# Side-chain replacements in a minibinder against a HupH domain protein

The target was the HupH hydrogenase expression protein C-terminal domain-containing protein from Chromatiaceae.

Target sequence: MTSLSDIPVLAPRGEPLPGESPVVSAVLNQVMELLAQFLASGTAAALDLRRVPRMDAATYQQLKDALSTGEVTATVAADVRVEISETQYPGVWWVTHRNERGDIVTELIEVTEVPAILKSHVADMRAGLQRLEQALALPSSREGTPAPA

Starting binder: MIIRLDVKDVTDEEAYAFLDFLEENMSIESEDGEHVTVQINIEDPDGEVRAINGLLEPSEEDGKPVIRTSEDAAAAYREFLASQ

Here is the predicted structure of the unmutated complex.
Amino acid sequence: MTSLSDIPVLAPRGEPLPGESPVVSAVLNQVMELLAQFLASGTAAALDLRRVPRMDAATYQQLKDALSTGEVTATVAADVRVEISETQYPGVWWVTHRNERGDIVTELIEVTEVPAILKSHVADMRAGLQRLEQALALPSSREGTPAPA
Amino acid sequence: MIIRLDVKDVTDEEAYAFLDFLEENMSIESEDGEHVTVQINIEDPDGEVRAINGLLEPSEEDGKPVIRTSEDAAAAYREFLASQ
């Protein structure tokens, strides 16, 4: 990677950075390919960071630093708490699932426009519409509206 | 190197279980000796396709079938289903 006095200032894309863990390089190259794939075909993809071999604490931190943070964060509060952070690369998301005790149970890199967990399902939206229609149709007596004399 | 598997109507949990199966039961050979990506492309009932990727280290262990190609992955997936 490092060469003599006439080295270009910038390394070619896909080349490892100096001192970078081989694991971090492998993950970053895969992320690059996933982003390229999304741009070519629209296929969203996920990589489970807890399944990456030899991901020790130093390597994990190096990867987190390399991806850094972007402008968007989100949280889904349900039985499993999900924390979502866009990295410095638009469309590349760091997604952390925590149980009720706060332990990480899953951690993903997701490559897509919007992480899937943030999308409402059409069936849920239809149920919501029905609930809204019912609320708007409720008799005024339930809301305490006085009847005309 | 990317080894691709195309499947239909498979949940995320099932896809991750298959990646576990590969790590436990298969040898994975890489042309470069570098990490290998197994990409599971899932077609959902509505026709949308999404991917789950697993990063695996190359390995060769006696007595384990070798995965080098997408055809090998398809055969391994059939063995995985038979083992469930």
């Amino acid at each position: 990677m490092t060469s003599l006095s006439d080295i270009p200032v910038l390394a070619p894309r896909g080349e490892p950075l100096p001192g970078e863990s081989p694991v971090v390089s492998a993950v970053l190259n895969q992320v690059m390919e996933l982003l390229a794939q999304f741009l070519a075909s629209g296929t969203a993809a996920a990589l489970d960071l807890r399944r990456v071999p030899r991901m020790d604490a130093a390597t994990y931190q190096q990867l987190k630093d390399a991806l850094s943070t972007g402008e968007v964060t989100a949280t889904v509060a349900a039985d499993v708490r999900v924390e979502i952070s866009e990295t410095q690369y638009p469309g590349v998301w760091w997604v952390t699932h925590r149980n009720e005790r706060g332990d990480i149970v899953t951690e993903l890199i997701e490559v897509t426009e919007v992480p899937a967990i943030l999308k409402s399902h059409v069936a849920d939206m239809r149920a919501g519409l029905q609930r809204l229609e019912q609320a708007l149709a409720l008799p005024s007596s339930r809301e305490g509206t006085p009847a005309p004399a | 190197m990317i080894i691709r598997l195309d499947v239909k109507d498979v949940t995320d949990e099932e896809a991750y279980a298959f990646l576990d199966f590969l790590e436990e039961n298969m040898s994975i050979e890489s042309e470069d000796g570098e990490h290998v990506t197994v990409q599971i492309n899932i077609e959902d009932p509505d026709g949308e396709v999404r991917a789950i990727n697993g990063l695996l280290e190359p390995s060769e262990e006696d007595g384990k079938p070798v995965i080098r190609t997408s055809e090998d992955a398809a055969a391994a997936y059939r063995e995985f289903l038979a083992s469930q």

All structures and binding effects described here came from computational prediction, not from laboratory measurement.

## L19F and D20E

In the binder's first helix, L19 had no steady target contact, while D20 formed a salt bridge with target R51. The affinity prediction for L19F with D20E came back far lower, and the starting binder remained the working design. No reliable bound pose emerged. The longer glutamate may have misplaced the charge, or phenylalanine may have crowded the fold.

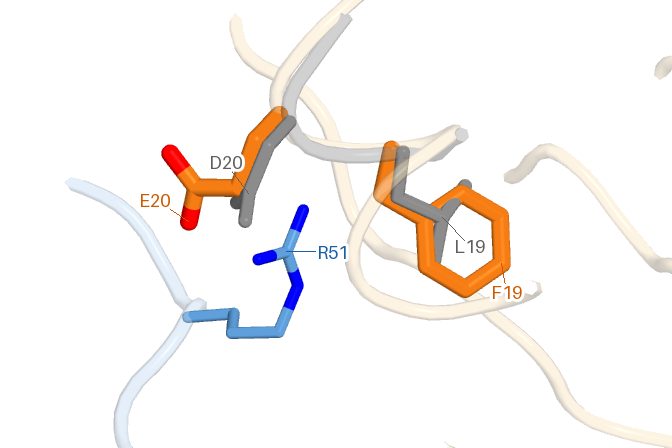
D20E and L19F laid onto the earlier pose near target R51, with old side chains gray, new ones orange and target residues blue. Here and below, any dashes link polar atoms that lie close in one sampled model; the text follows the consensus of the predictions, so the two can differ.

## E57R

Binder loop residue E57 rested against target P53 and R54, forming a salt bridge with the latter. With E57R, the binder was expected to bind less tightly, so glutamate stayed. The model could not place this design confidently, but turning an attractive charge pair into two neighboring arginines was a plausible cause.

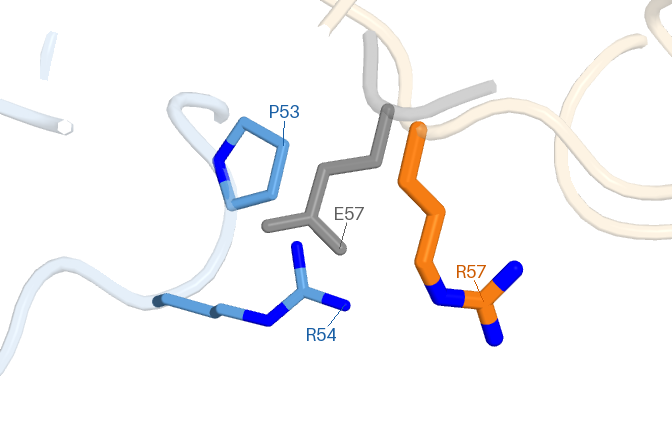
E57R beside target P53 and R54.

## A51I

On the binder's third strand, A51 made backbone hydrogen bonds with target A44 and A46 and touched A45. Compared with the working design, A51I produced tighter predicted binding and was adopted. Isoleucine kept those contacts and also reached target T43. Its branched side chain suits a strand, and probably added nonpolar packing beside the backbone pairing.

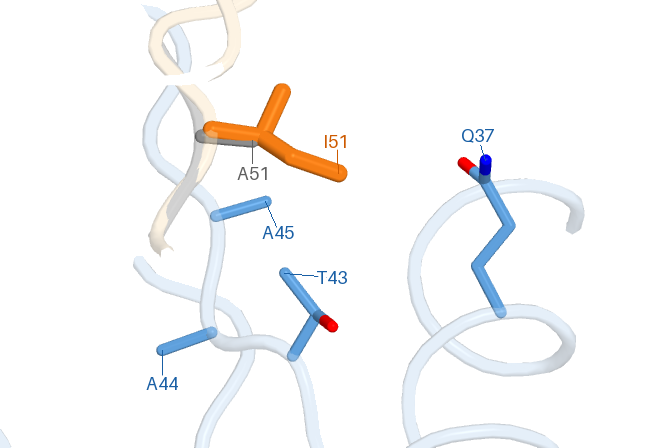
A51I with target Q37, T43, A44 and A45.

## I52M and N53H

Further along that strand, binder I52 only grazed target A46. Binder N53 hydrogen-bonded to target Q30, lay against L34 and paired with the A46 backbone. When I52M and N53H were tried, modelled binding dropped sharply, and both were discarded. There was no trustworthy pose to inspect. Either replacement could have disturbed the strand that pairs with the target.

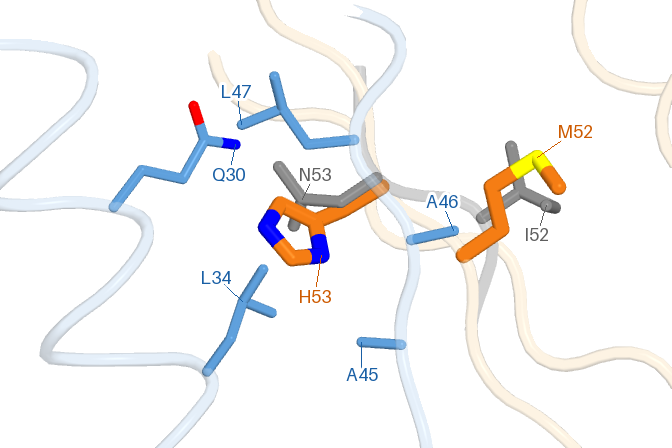
N53H and I52M laid onto the earlier pose near target Q30, L34 and A46.

## H35F

Binder H35, in a loop, touched target A26 and P53. The affinity forecast for H35F went up, and it joined the working design. Phenylalanine retained both contacts and added target V23 and R54. Valine, alanine and proline offer a nonpolar surface, which likely suited a hydrophobic ring better than polar histidine.

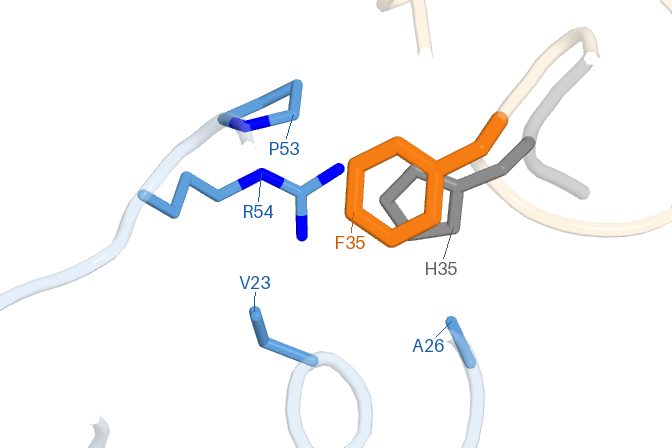
H35F among target V23, A26, P53 and R54.

## Y16W and L56Y

Y16 in the binder's first helix lay against target D48 and R51, while L56 on its third strand just brushed target P53. With Y16W and L56Y, the binder was expected to bind more tightly, and both were carried forward.

Tryptophan extended the contact to target A46 and L47, whereas Y56 remained marginal. Elsewhere, binder F35 reached target P22, and the binder's G54 backbone gained a hydrogen bond to target Q30. The larger indole ring offered a plausible explanation, although neither replacement was tested alone.

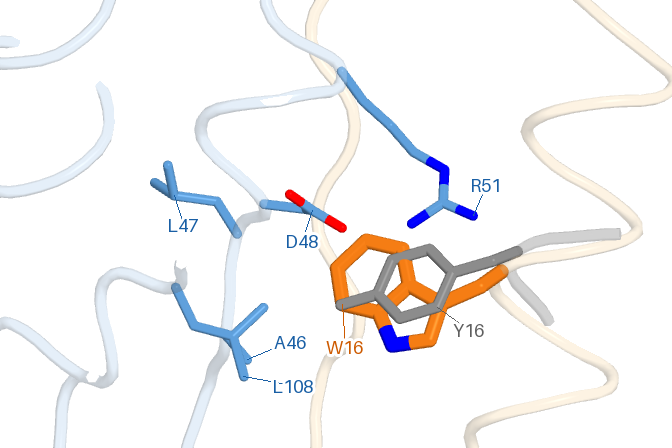
Y16W against target A46, L47, D48, R51 and L108.

## R50E and E57Q

Binder R50, on the third strand, skimmed target T43 and A44, and binder E57 still held its salt bridge to target R54. Relative to the working design, R50E with E57Q gave much looser predicted binding and was set aside.

E50 stayed peripheral, and Q57 made only a hydrogen bond to R54. Binder L55 gained target V27, but binder I51 lost target L34, and the bond from binder G54 to target Q30 disappeared. Losing the charge pair probably hurt, though the charge reversal at 50 could also have contributed.

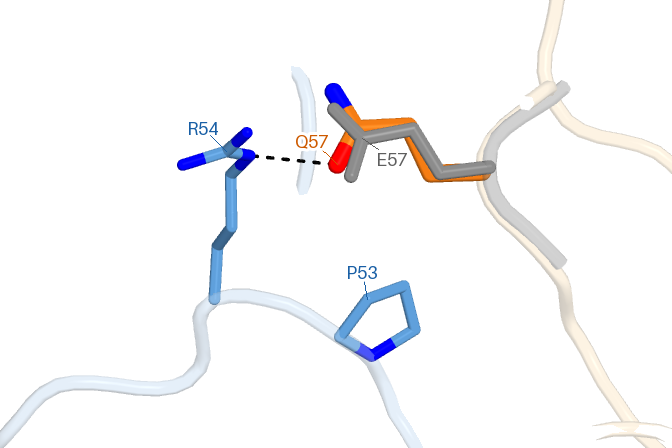
E57Q beside target P53 and R54.

## I52A

Binder I52 had only a glancing contact with target A46. On trying I52A, modelled binding fell steeply, so isoleucine was retained. Alanine grazed A46 too, but neighboring binder residues lost contacts: I51 with target L34, and G54 and L55 with target Q30. This suggested that I52 supported the strand's position despite hardly meeting the target.

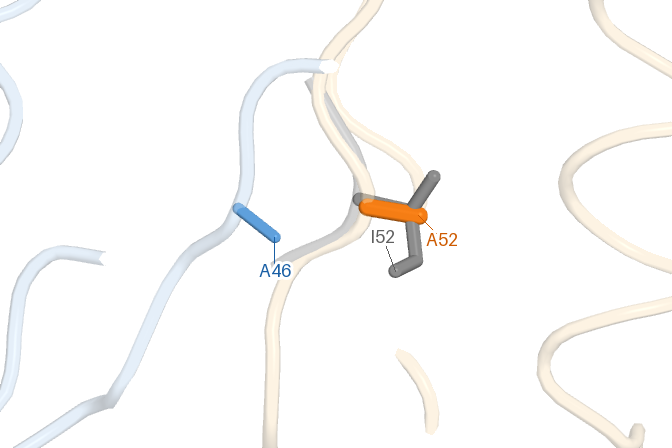
I52A near target A46.

## L55V

Binder L55, on the third strand, nestled against target A26, Q30 and P53. Predicted affinity for L55V was far down, and the working design kept leucine. Valine touched only P53. Binder N53 gained a hydrogen bond to the target A46 backbone, but binder G54 lost its bond to target Q30. The shorter side chain apparently could not reach the target helix.

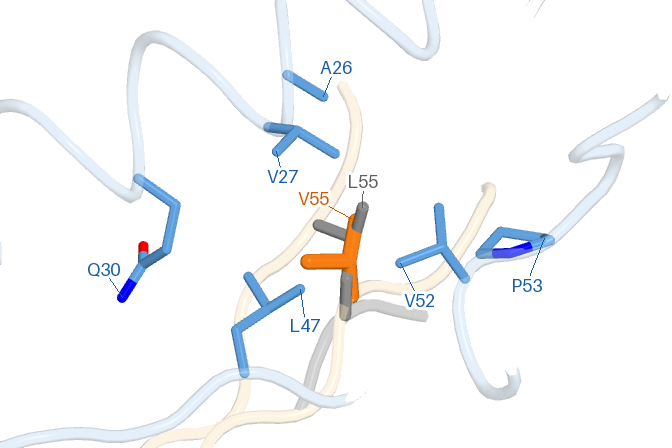
L55V with target A26, V27, Q30 and P53.

## K8A and L55A

K8, on the binder's first strand, had no lasting target contact, while binder L55 spanned target A26, Q30 and P53. With K8A and L55A, the binder was expected to bind far less tightly, and neither was kept. No dependable pose was found. Given the valine result, shortening L55 was the likelier cause.

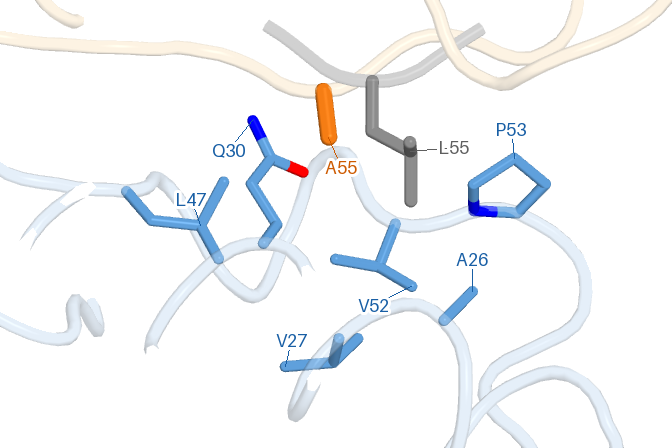
L55A with target A26, V27, Q30 and P53.

## F35L and L55M

Binder F35 covered target P22, V23, A26 and P53, sharing the last two with binder L55. Against the working design, F35L with L55M produced looser predicted binding and was dropped.

L35 no longer reached P22. M55 touched target A26, V27, Q30 and V52 but left P53. Smaller shifts occurred along the binder, including loss of its G54 bond to target Q30. The ring and the branched leucine may have fitted this patch better, but their effects could not be separated.

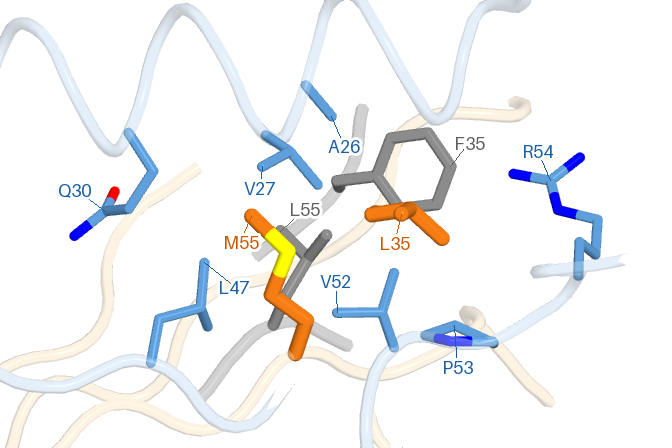
L55M and F35L near target A26, V27, Q30, V52 and P53.

## Q39Y

On the binder's second strand, Q39 lightly touched target E33, L34 and Q37, and had hydrogen-bonded to Q37 in the starting design. Trying Q39Y sent modelled binding far down, so glutamine stayed. Tyrosine settled against L34. A bulky ring may have fitted this partly polar site poorly, though the contacts did not explain so large a drop.

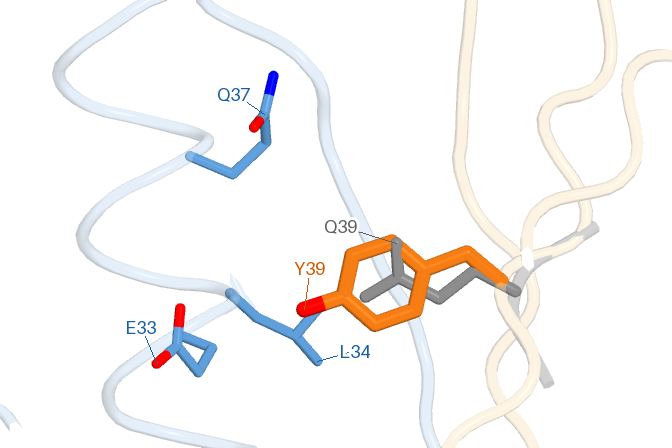
Q39Y beside target E33, L34 and Q37.

## I2Q and L55D

Binder I2, on the first strand, leaned on target E33, and binder L55 sat against target A26, Q30 and P53. The affinity estimate for I2Q with L55D came out much lower, leaving the working design unchanged.

Q2 made no steady contact, and D55 offered only a hydrogen bond to Q30. Binder E23 gained a salt bridge with target R51, but binder W16 lost target A46, L47 and R51. Placing a charge in a largely nonpolar patch was probably costly, though I2Q may have shared responsibility.

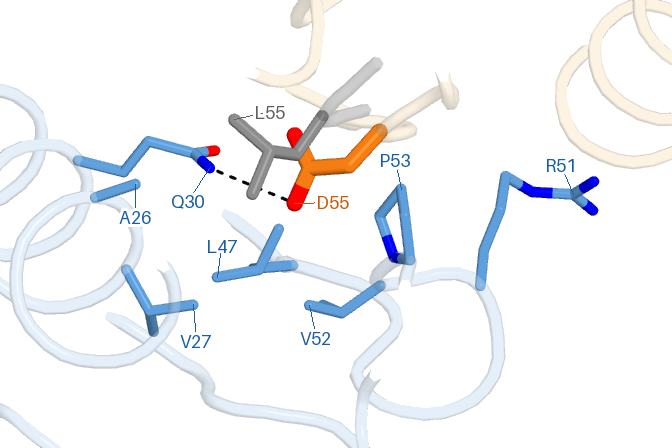
L55D with target A26, V27, Q30 and P53.

## E23R and N53A

In the working design, binder E23 on the first helix had no steady target contact. Binder N53 hydrogen-bonded to target Q30, touched L34 and L47, and paired with the A46 backbone. With E23R and N53A, the binder was expected to bind more tightly, and this became the working design.

R23 lay along target R51 and hydrogen-bonded to its backbone, a contact that arginine's long reach can allow despite the like charges. A53 kept only the backbone pairing, and binder G54 and L55 lost contact with target Q30. The new arginine contact, or less crowding at 53, might have outweighed those losses.

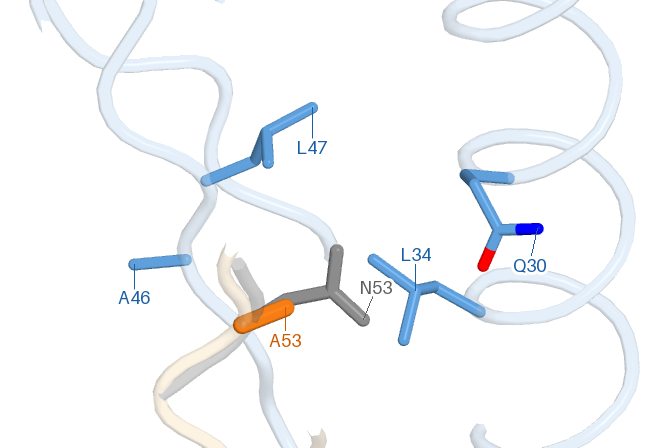
N53A near target Q30, L34, A46 and L47.

## E57L

Binder E57 still touched target P53 and formed its salt bridge with R54. Compared with the working design, E57L yielded looser predicted binding and was not adopted. Leucine touched both residues but could not pair charges. Binder A53 gained backbone pairing with target D48, while binder W16 lost target L47 and R51. Together with the arginine and glutamine designs, this pointed to a preference for negative charge here.

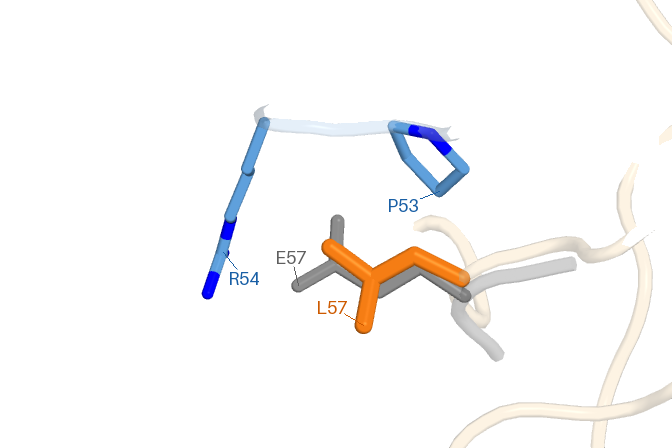
E57L beside target P53 and R54.

## W16Y and A53W

Binder W16 covered target A46, L47, D48, R51 and L108, while binder A53 simply paired with the target A46 backbone. When W16Y and A53W were tried, modelled binding declined, and both were discarded.

Y16 retained only D48 and R51. W53 reached target V27, Q30, L34, A46 and L47, and binder I2 lost target E33. The new contacts evidently did not compensate, whether the cost came from the smaller ring at 16 or from crowding at 53.

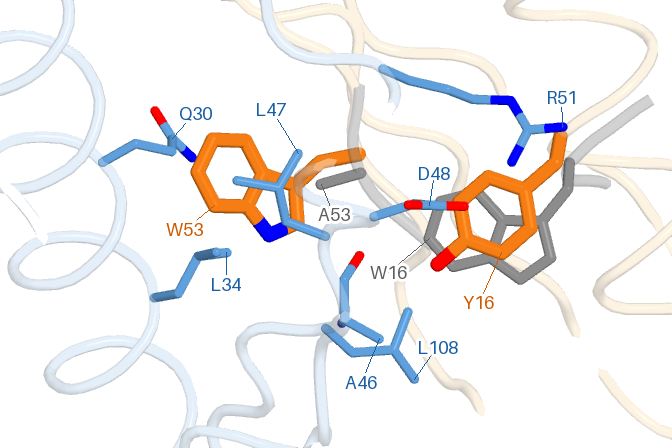
A53W and W16Y with target Q30, L34, A46, L47, D48 and R51.

## P45S

Binder P45 sat in a loop with no steady target contact. The affinity prediction for P45S was roughly flat, and the working design kept proline. Serine made no steady contact either, so this loop apparently tolerated the added flexibility.

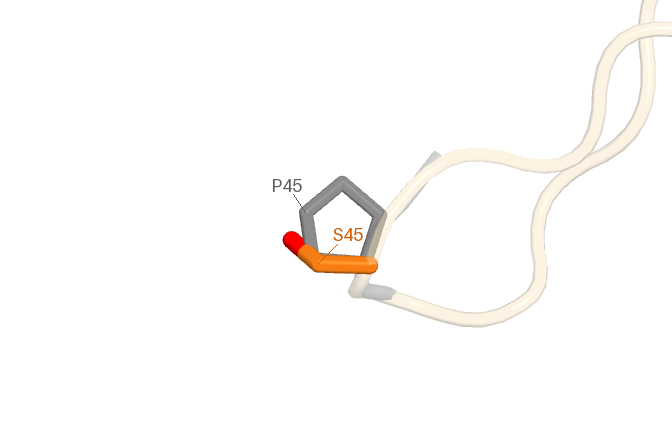
P45S, with no target residue close enough to draw.

## K8E and A73I

Neither binder K8 nor A73, in the binder's second helix, engaged the target steadily. With K8E and A73I, the binder was expected to bind about as tightly, and neither was carried forward. Both new residues stayed clear of the target. Tolerance of a charge reversal at 8 further implicated L55A in the earlier K8A design.

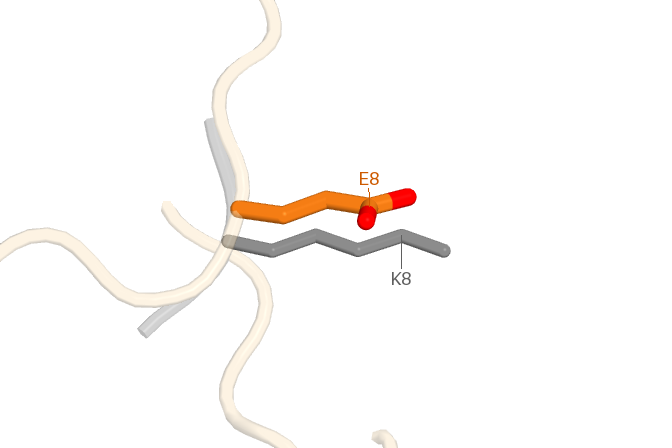
K8E, with no target residue close enough to draw.

## I2L and E34K

Binder I2 touched target E33, while binder loop residue E34 had no steady contact. Set against the working design, I2L with E34K produced roughly equivalent predicted binding and was not retained. Neither new residue held a target contact, suggesting that the contact with E33 mattered little.

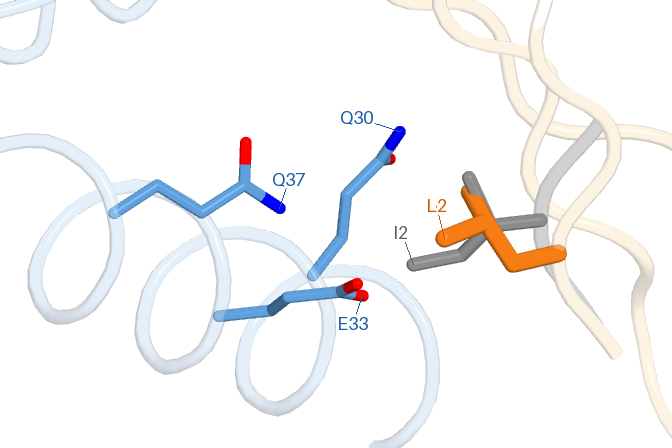
I2L near target Q30, E33 and Q37.

## The resulting binder

The best design overall carried Y16W, E23R, H35F, A51I, N53A and L56Y. Its predicted binding was far stronger than the starting binder's, with a confidently modelled interface.

Final binder: MIIRLDVKDVTDEEAWAFLDFLRENMSIESEDGEFVTVQINIEDPDGEVRIIAGLYEPSEEDGKPVIRTSEDAAAAYREFLASQ

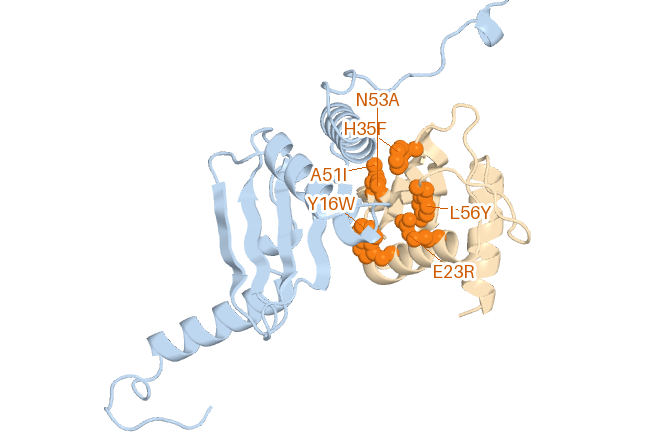
The whole final complex, with the target pale blue, the binder pale orange and side chains that differ from the start as orange spheres.

## What this target wants from a binder

The predictions favored a binder strand pairing with the backbone of target A44 and A46, with hydrophobic side chains around it. Isoleucine at binder 51 covered target L34, T43 and A45, and isoleucine at 52 appeared to support the strand. Alanine sufficed at 53, while designs with rings there fared worse, always alongside another replacement.

At the target helix, the model preferred binder F35 over P22, V23 and A26, and binder L55 against A26 and V27. Binder W16 covered target A46 through D48, R51 and L108, although its benefit was never isolated.

The favored polar contacts were salt bridges from binder D20 to target R51 and from binder E57 to target R54. Hydrogen bonds joined binder T37 to target Q30, binder Q39 to target Q37, and binder R23 to the target R51 backbone.

The predictions argued against shrinking binder I52 or L55, putting a charge at 55 or tyrosine at 39, and removing the negative charge at 57. Binder positions 2, 8, 34, 45 and 73 tolerated some replacements with little predicted effect.